# Exploring a minibinder for a chemotaxis signal transduction protein

The target, a chemotaxis signal transduction protein from Halapricum desulfuricans: MTQAGPSAAVLTFTLGEEWCCVEISRIRGVVKHESVTPTSEGPPQVVGTMEYRGEETPVVDPGSVIKAADSQDADHVIIFEQEGQQVGWLVDRAHEVTTVPDPEVDPVTDNEYVHGVIGERLWVEPRRVNDVITDTGS

The starting design, an 88-residue minibinder: NKFLKKLKKKVKKFSKKYQELQEELEKKASKALEKGSVKLLTEAFGEFFNKFFKEMMKSGEEDNSPQMEFLKDAYKVFKKLLKELKNQ

Folding the sequences together gives this model.
Amino acid sequence: MTQAGPSAAVLTFTLGEEWCCVEISRIRGVVKHESVTPTSEGPPQVVGTMEYRGEETPVVDPGSVIKAADSQDADHVIIFEQEGQQVGWLVDRAHEVTTVPDPEVDPVTDNEYVHGVIGERLWVEPRRVNDVITDTGS
Amino acid sequence: NKFLKKLKKKVKKFSKKYQELQEELEKKASKALEKGSVKLLTEAFGEFFNKFFKEMMKSGEEDNSPQMEFLKDAYKVFKKLLKELKNQ
């Protein structure tokens, strides 16, 4: 079980009307969406591809996985790296990086993609979201 | 402080604006450490993370992974300095 500690730093971003956050330790880069080439091929969650650091990178709509609001007017892509693979998330806007010392985390028990809520932001677990496109059962 | 000095060395590969942000961080964080203030330390790093991120997004680089790695390094320094203050 992992939660943000007193020294956690998170990137706050939006999916429609939903405010979310993710630990910056998971993020490789944050870029503008212009680089995304739309695709209908591959897993249904993949909305396009882009090149990042010389690698073709699938771009997903994380709202479709989390069962939250979909991206409405996407400005940014958040690039994650896990186990040698890059995955981009199409988000409406990456707003800010903030520190979250001694966070009060409100529990969420019915969403495996969310650790909980911090300051009315859904604290997302990116590994579980990204596993959906890199594995048939995760 | 040896952790802040490491950040100063690492920031030199970036543009002058990033270096100015690190200098501001060093000044404010050093003052926070002198006063033993968790609040001031947290504010100094919070302002730094936000300003650094905004400059990163403003530049429009196709590959900002070096800047993100620097943010992660600064985050590790923040965690270490917090532990030092809480142990005093």

The binder's helices 3 and 4 and their connecting loop face the site. It includes nonpolar target residues such as A9, I24, V30 and V97, along with R28, Y52 and R53. All structures and binding effects here come from modeling, with no experimental test.

Each round makes substitutions in the working design, the best binder so far.

## 1. What does F49→H + N64→Q do?

F49, in helix 3, rests on target V97 and T99. Loop residue N64 hydrogen-bonds to target V30 and Y52.

Result: The variant is predicted to bind worse and is dropped. H49 hydrogen-bonds to target T99, while Q64 only grazes its partners. Lost packing or lost loop bonds could be responsible.

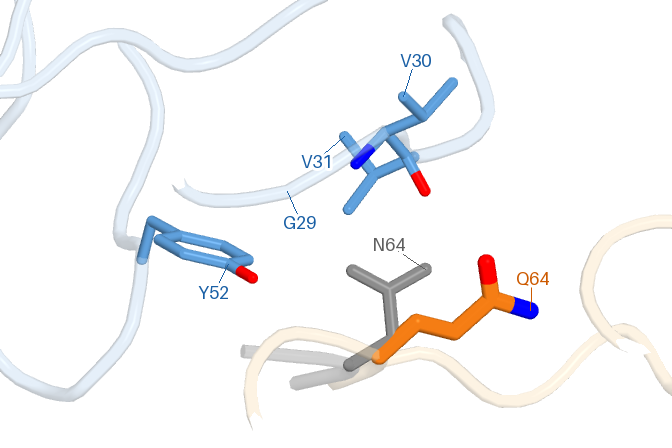
N64→Q near target V30 and Y52, with the old side chain gray, the new one orange and target residues blue. Dashes in these pictures mark polar contacts in a single prediction; the text counts only contacts that most of the models share.

## 2. How does M57→N + E61→R fare?

M57, in helix 3, lies against target V30 and H76. Loop residue E61 brushes target V31.

Result: The predicted effect is strongly negative, so neither is kept. N57 hardly reaches the target, and R61 has no lasting contact. Losing methionine's long nonpolar chain is a plausible cause, though arginine may contribute.

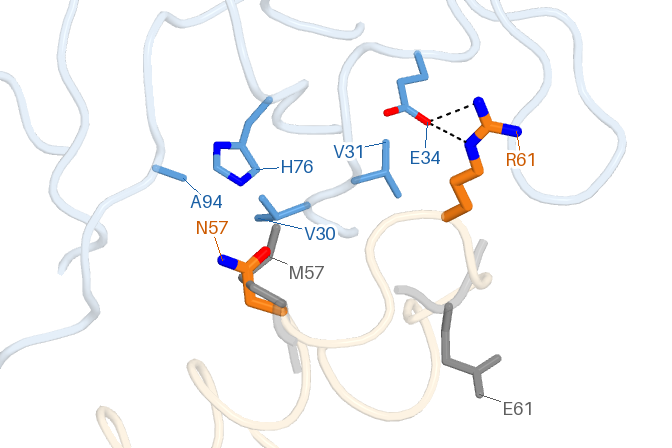
M57→N + E61→R near target V30, V31 and H76.

## 3. What follows from F53→I?

F53, in helix 3, spans target L11, V30, A94, E96 and V97.

Result: This substitution is expected to reduce affinity and is discarded. I53 retains only target V97, suggesting that a smaller, branched side chain cannot cover the patch as the ring does.

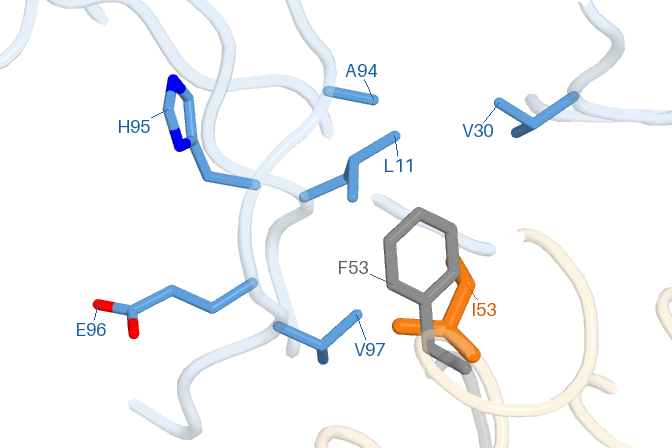
F53→I near target L11, V30, A94, E96 and V97.

## 4. What about E62→L + F78→N?

E62, in the loop, skims target V31 and Y52. F78, in helix 4, leans on target T99.

Result: The pair is predicted to bind far worse and is set aside. L62 remains peripheral, N78 loses steady contact, and binder S65 loses its backbone bond to target Y52. Poorer nonpolar packing at 78 may matter, but the substitutions are not separated.

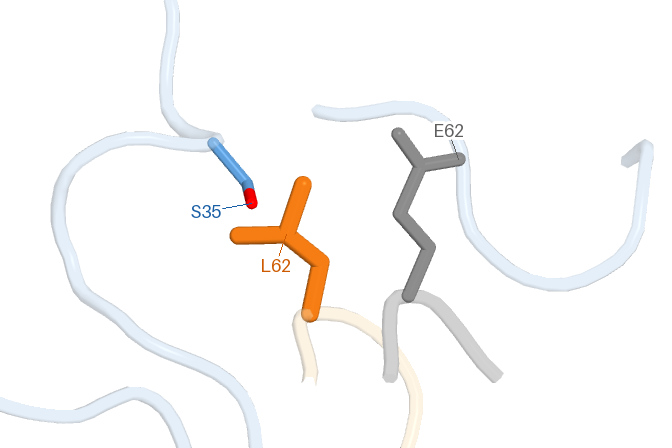
E62→L near target S35.

## 5. Where does F49→Y + M57→V lead?

In helix 3, F49 contacts target V97 and T99, and M57 contacts target V30 and H76.

Result: The predicted effect is negative, and the working design stands. Y49 keeps its partners and adds target A9, whereas V57 loses target V30. This hints that 57 needs reach, although the tyrosine hydroxyl could also carry a cost.

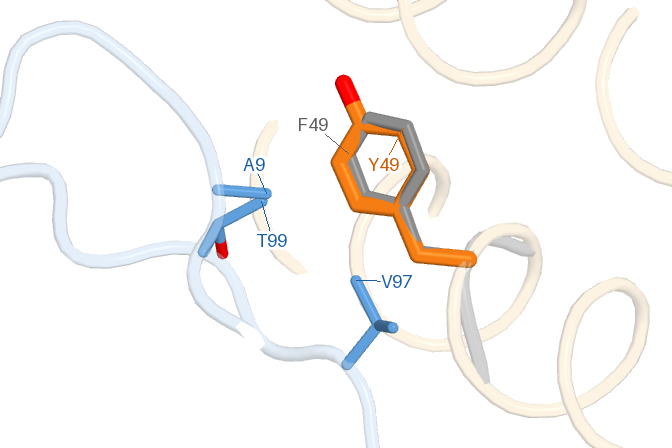
F49→Y near target A9, V97 and T99.

## 6. What does P66→A do?

P66, near the start of helix 4, has no persistent target contact.

Result: The variant is predicted to bind better and becomes the working design. A66 also stays off the target, but binder Y75 gains a hydrogen bond to the backbone of target A8. Removing proline's constraint may let the helix settle differently; the contacts give no direct explanation.

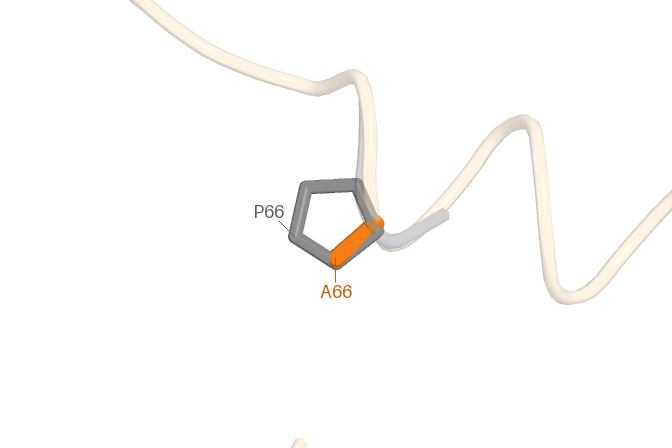
P66→A, with no target residue close enough to draw.

## 7. How does D63→N + F78→L fare?

Loop residue D63 hydrogen-bonds to target Y52 and forms a salt bridge with target R53. F78 meets target T99 from helix 4.

Result: Predicted binding is about the same, so neither is adopted. N63 keeps the hydrogen bond without the salt bridge, and L78 grazes target S7 and T99. Neither the charge nor the ring seems essential.

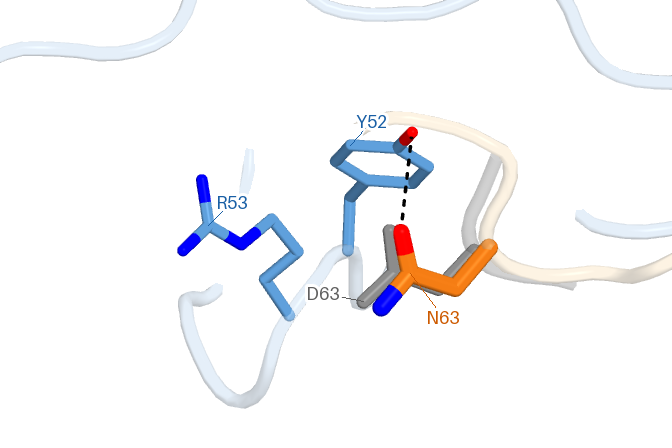
D63→N near target Y52 and R53.

## 8. What follows from F49→L + S65→D?

F49 covers target V97 and T99. S65, opening helix 4, touches target R28 and hydrogen-bonds to target Y52 and R53.

Result: The predicted effect is neutral, and the pair is not kept. D65 forms salt bridges with target R28 and R53, while L49 makes only light contact. The cost of removing water from these charges may offset their attraction.

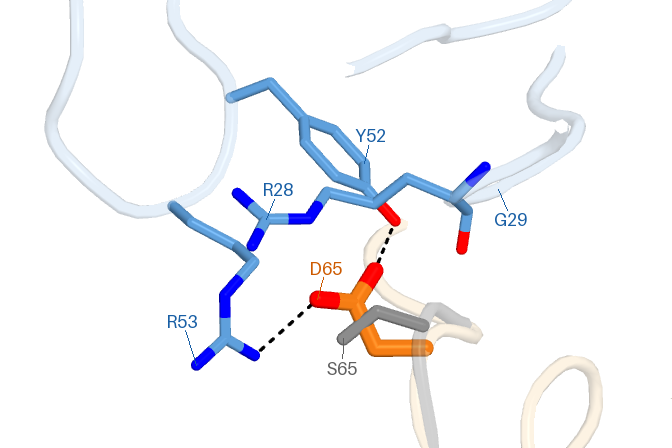
S65→D near target R28, Y52 and R53.

## 9. What about S65→A?

S65 sits against target R28, bonding through its backbone to target Y52 and through its hydroxyl to target R53.

Result: Affinity is expected to hold steady, and serine stays. A65 preserves the backbone bond and rests against target R53, so the hydroxyl appears dispensable.

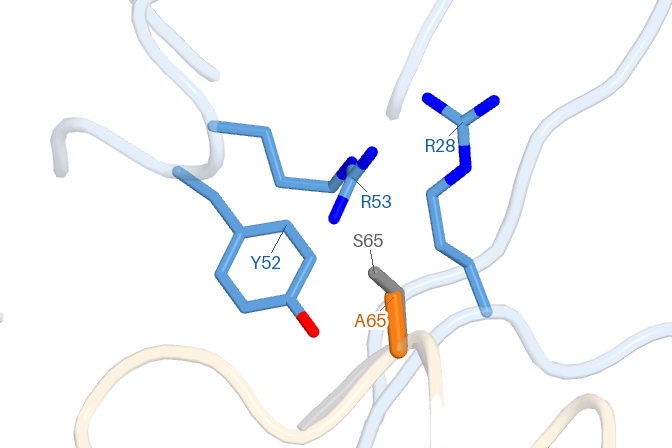
S65→A near target R28, Y52 and R53.

## 10. What does E61→L do?

E61 makes glancing contact with target V31 from the loop.

Result: No real change in binding is predicted, and leucine is not adopted. L61 is equally marginal, probably too distant for its nonpolar surface to help.

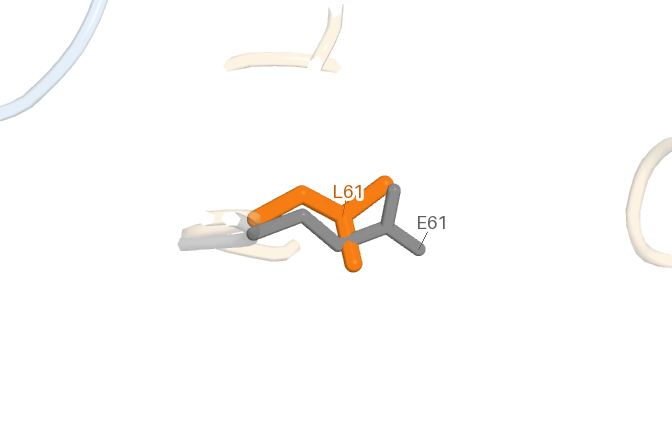
E61→L, with no target residue near enough to show.

## 11. Where does K72→V + L82→T lead?

Both lie in helix 4. K72 contacts target I24 and S25 and hydrogen-bonds to the backbone of target I27. L82 has no steady partner.

Result: The pair is expected to enhance affinity and joins P66→A in the working design. V72 touches only target S25, and T82 stays clear. Binder F49 gains target A9, whose backbone now bonds to binder Y75. A shorter residue at 72 may let the helices seat better, but neither substitution is tested alone.

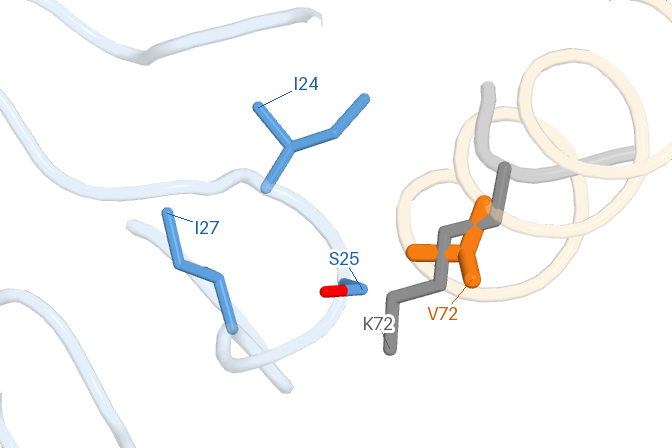
K72→V near target I24, S25 and I27.

## 12. How does F49→L fare alone?

F49 now lies across target A9, V97 and T99.

Result: The variant is predicted to bind about as well, and phenylalanine stays. L49 only skims these residues, but binder N50 gains a bond to the backbone of target V97, and binder F78 meets target T99. These gains may compensate.

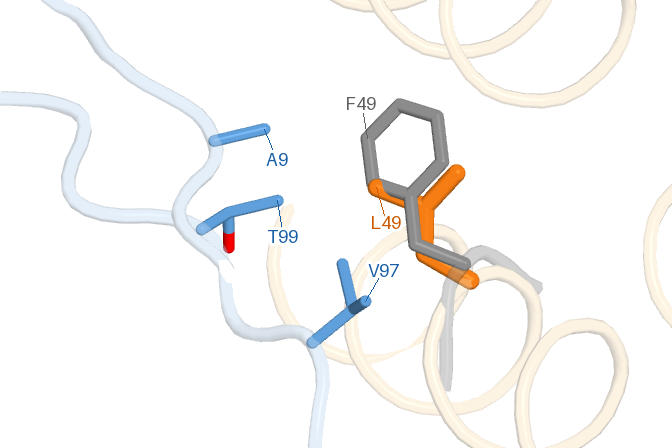
F49→L near target A9, V97 and T99.

## 13. What follows from E62→P + Y75→F?

E62 brushes target V31 and Y52. Y75, in helix 4, contacts target A8, A9 and E23 through S25, hydrogen-bonding to A9 and E23.

Result: The predicted effect is negligible, and neither carries forward. P62 remains peripheral. F75 loses the hydrogen bonds and lies on target P6, A8, A9 and T99, where packing may make up the difference.

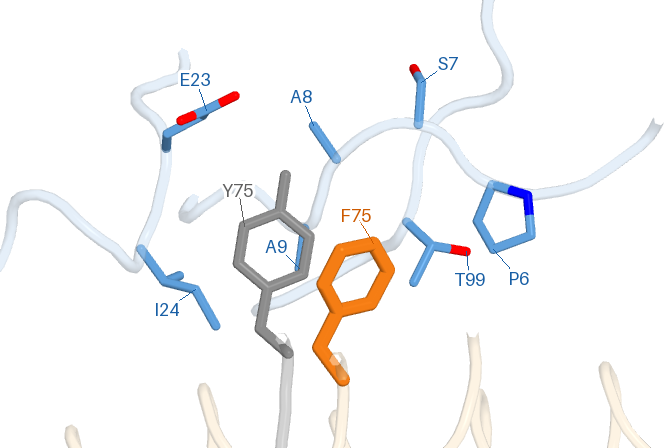
Y75→F near target P6, A8, A9, E23 and T99.

## 14. What about E62→P + N64→T?

In the loop, E62 skims target V31 and Y52, while N64 bonds to the backbone of target V30.

Result: Expected affinity is similar, so the working design stands. P62 still makes little contact. T64 keeps the bond, rests on target V30 and adds a backbone bond to target Y52. A short polar side chain seems sufficient here.

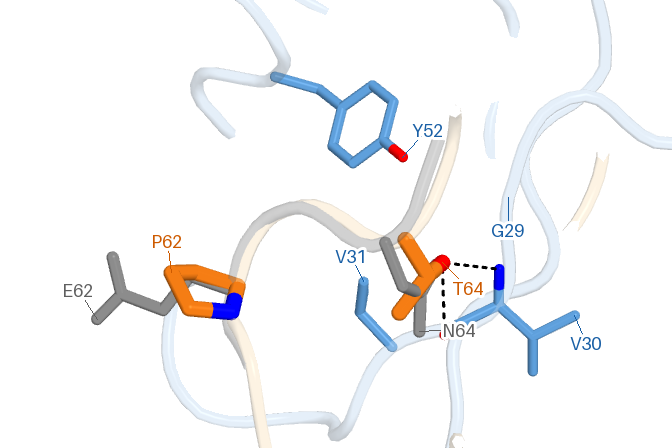
E62→P + N64→T near target V30, V31 and Y52.

## 15. What does E47→K + Y75→F do?

E47, in helix 3, has no stable target contact. Y75 hydrogen-bonds to target A9 and E23.

Result: Predicted binding hardly moves, and the pair is dropped. K47 stays off the target, which may explain why the charge reversal is tolerated. F75 covers target P6 through A9 and T99.

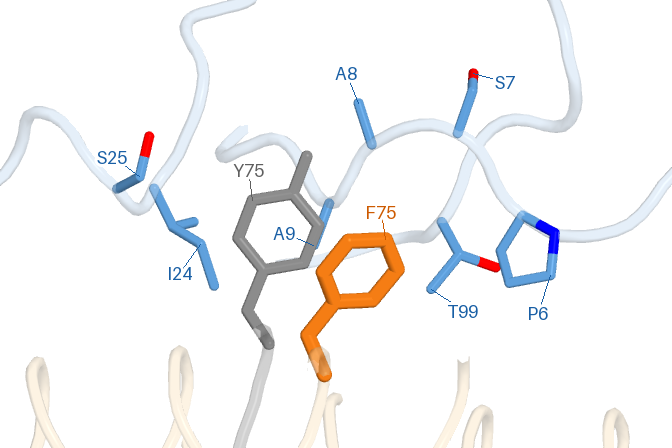
Y75→F near target P6, S7, A8, A9 and T99.

## 16. Where does E62→R lead?

Loop residue E62 lightly touches target V31 and Y52.

Result: The predicted effect is neutral, and glutamate stays. R62 grazes the same residues and target S35, apparently finding no useful charge partner.

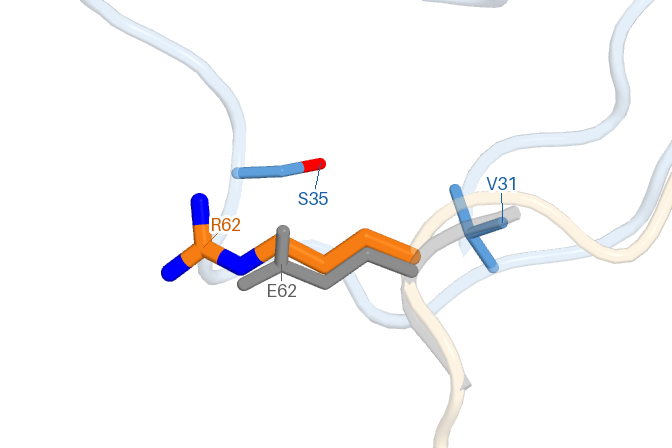
E62→R near target V31 and S35.

## 17. How does Y75→F fare alone?

Y75 lies along target A8, A9 and E23 through S25, with hydrogen bonds to A9 and E23.

Result: Affinity is expected to stay about level, and tyrosine is retained. F75 again meets target P6, A8, A9 and T99, suggesting that ring packing can stand in for the hydrogen bonds.

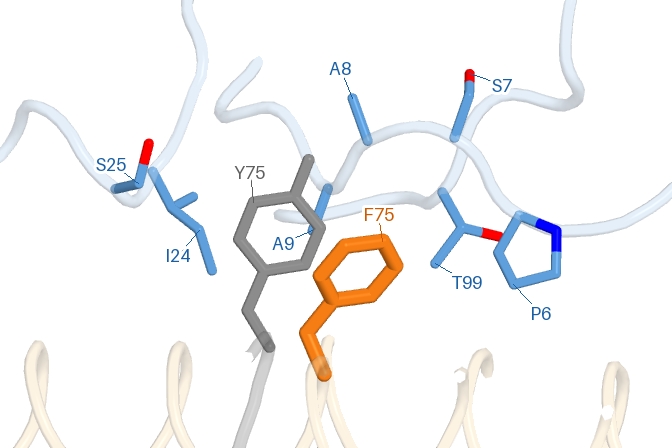
Y75→F near target P6, A8, A9 and T99.

## What does this target want from a binder?

The best design carries P66→A + K72→V + L82→T and is predicted to bind better than the start, with a confidently modeled interface.

Its sequence: NKFLKKLKKKVKKFSKKYQELQEELEKKASKALEKGSVKLLTEAFGEFFNKFFKEMMKSGEEDNSAQMEFLVDAYKVFKKLTKELKNQ

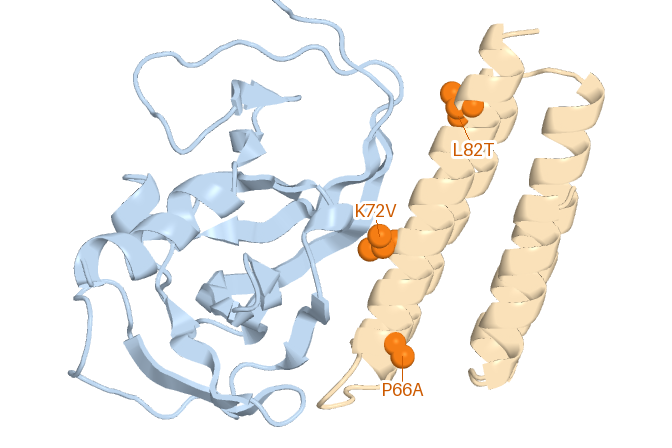
The final complex, with the target pale blue, the binder pale orange and side chains that differ from the start as orange spheres.

The predictions favor a nonpolar core. Binder F53 spreads its ring over target L11, V30 and V97, and M57 reaches target V30 and H76. Binder M68, never varied, covers target I24 and I27 through G29. Position 49 accepts phenylalanine or leucine near target V97, and 75 accepts tyrosine or phenylalanine near target A8 and A9.

Around the loop, the models favor asparagine or threonine at 64, bonding to the backbone of target V30. Salt bridges to the target's arginines bring no evident gain. In helix 4, they prefer alanine to proline at 66, and V72 together with T82.

The clearest change to avoid is shrinking F53 to isoleucine. Shorter residues at 57, histidine or tyrosine at 49, glutamine at 64 and asparagine at 78 also warrant caution, though their predicted losses all come from paired substitutions.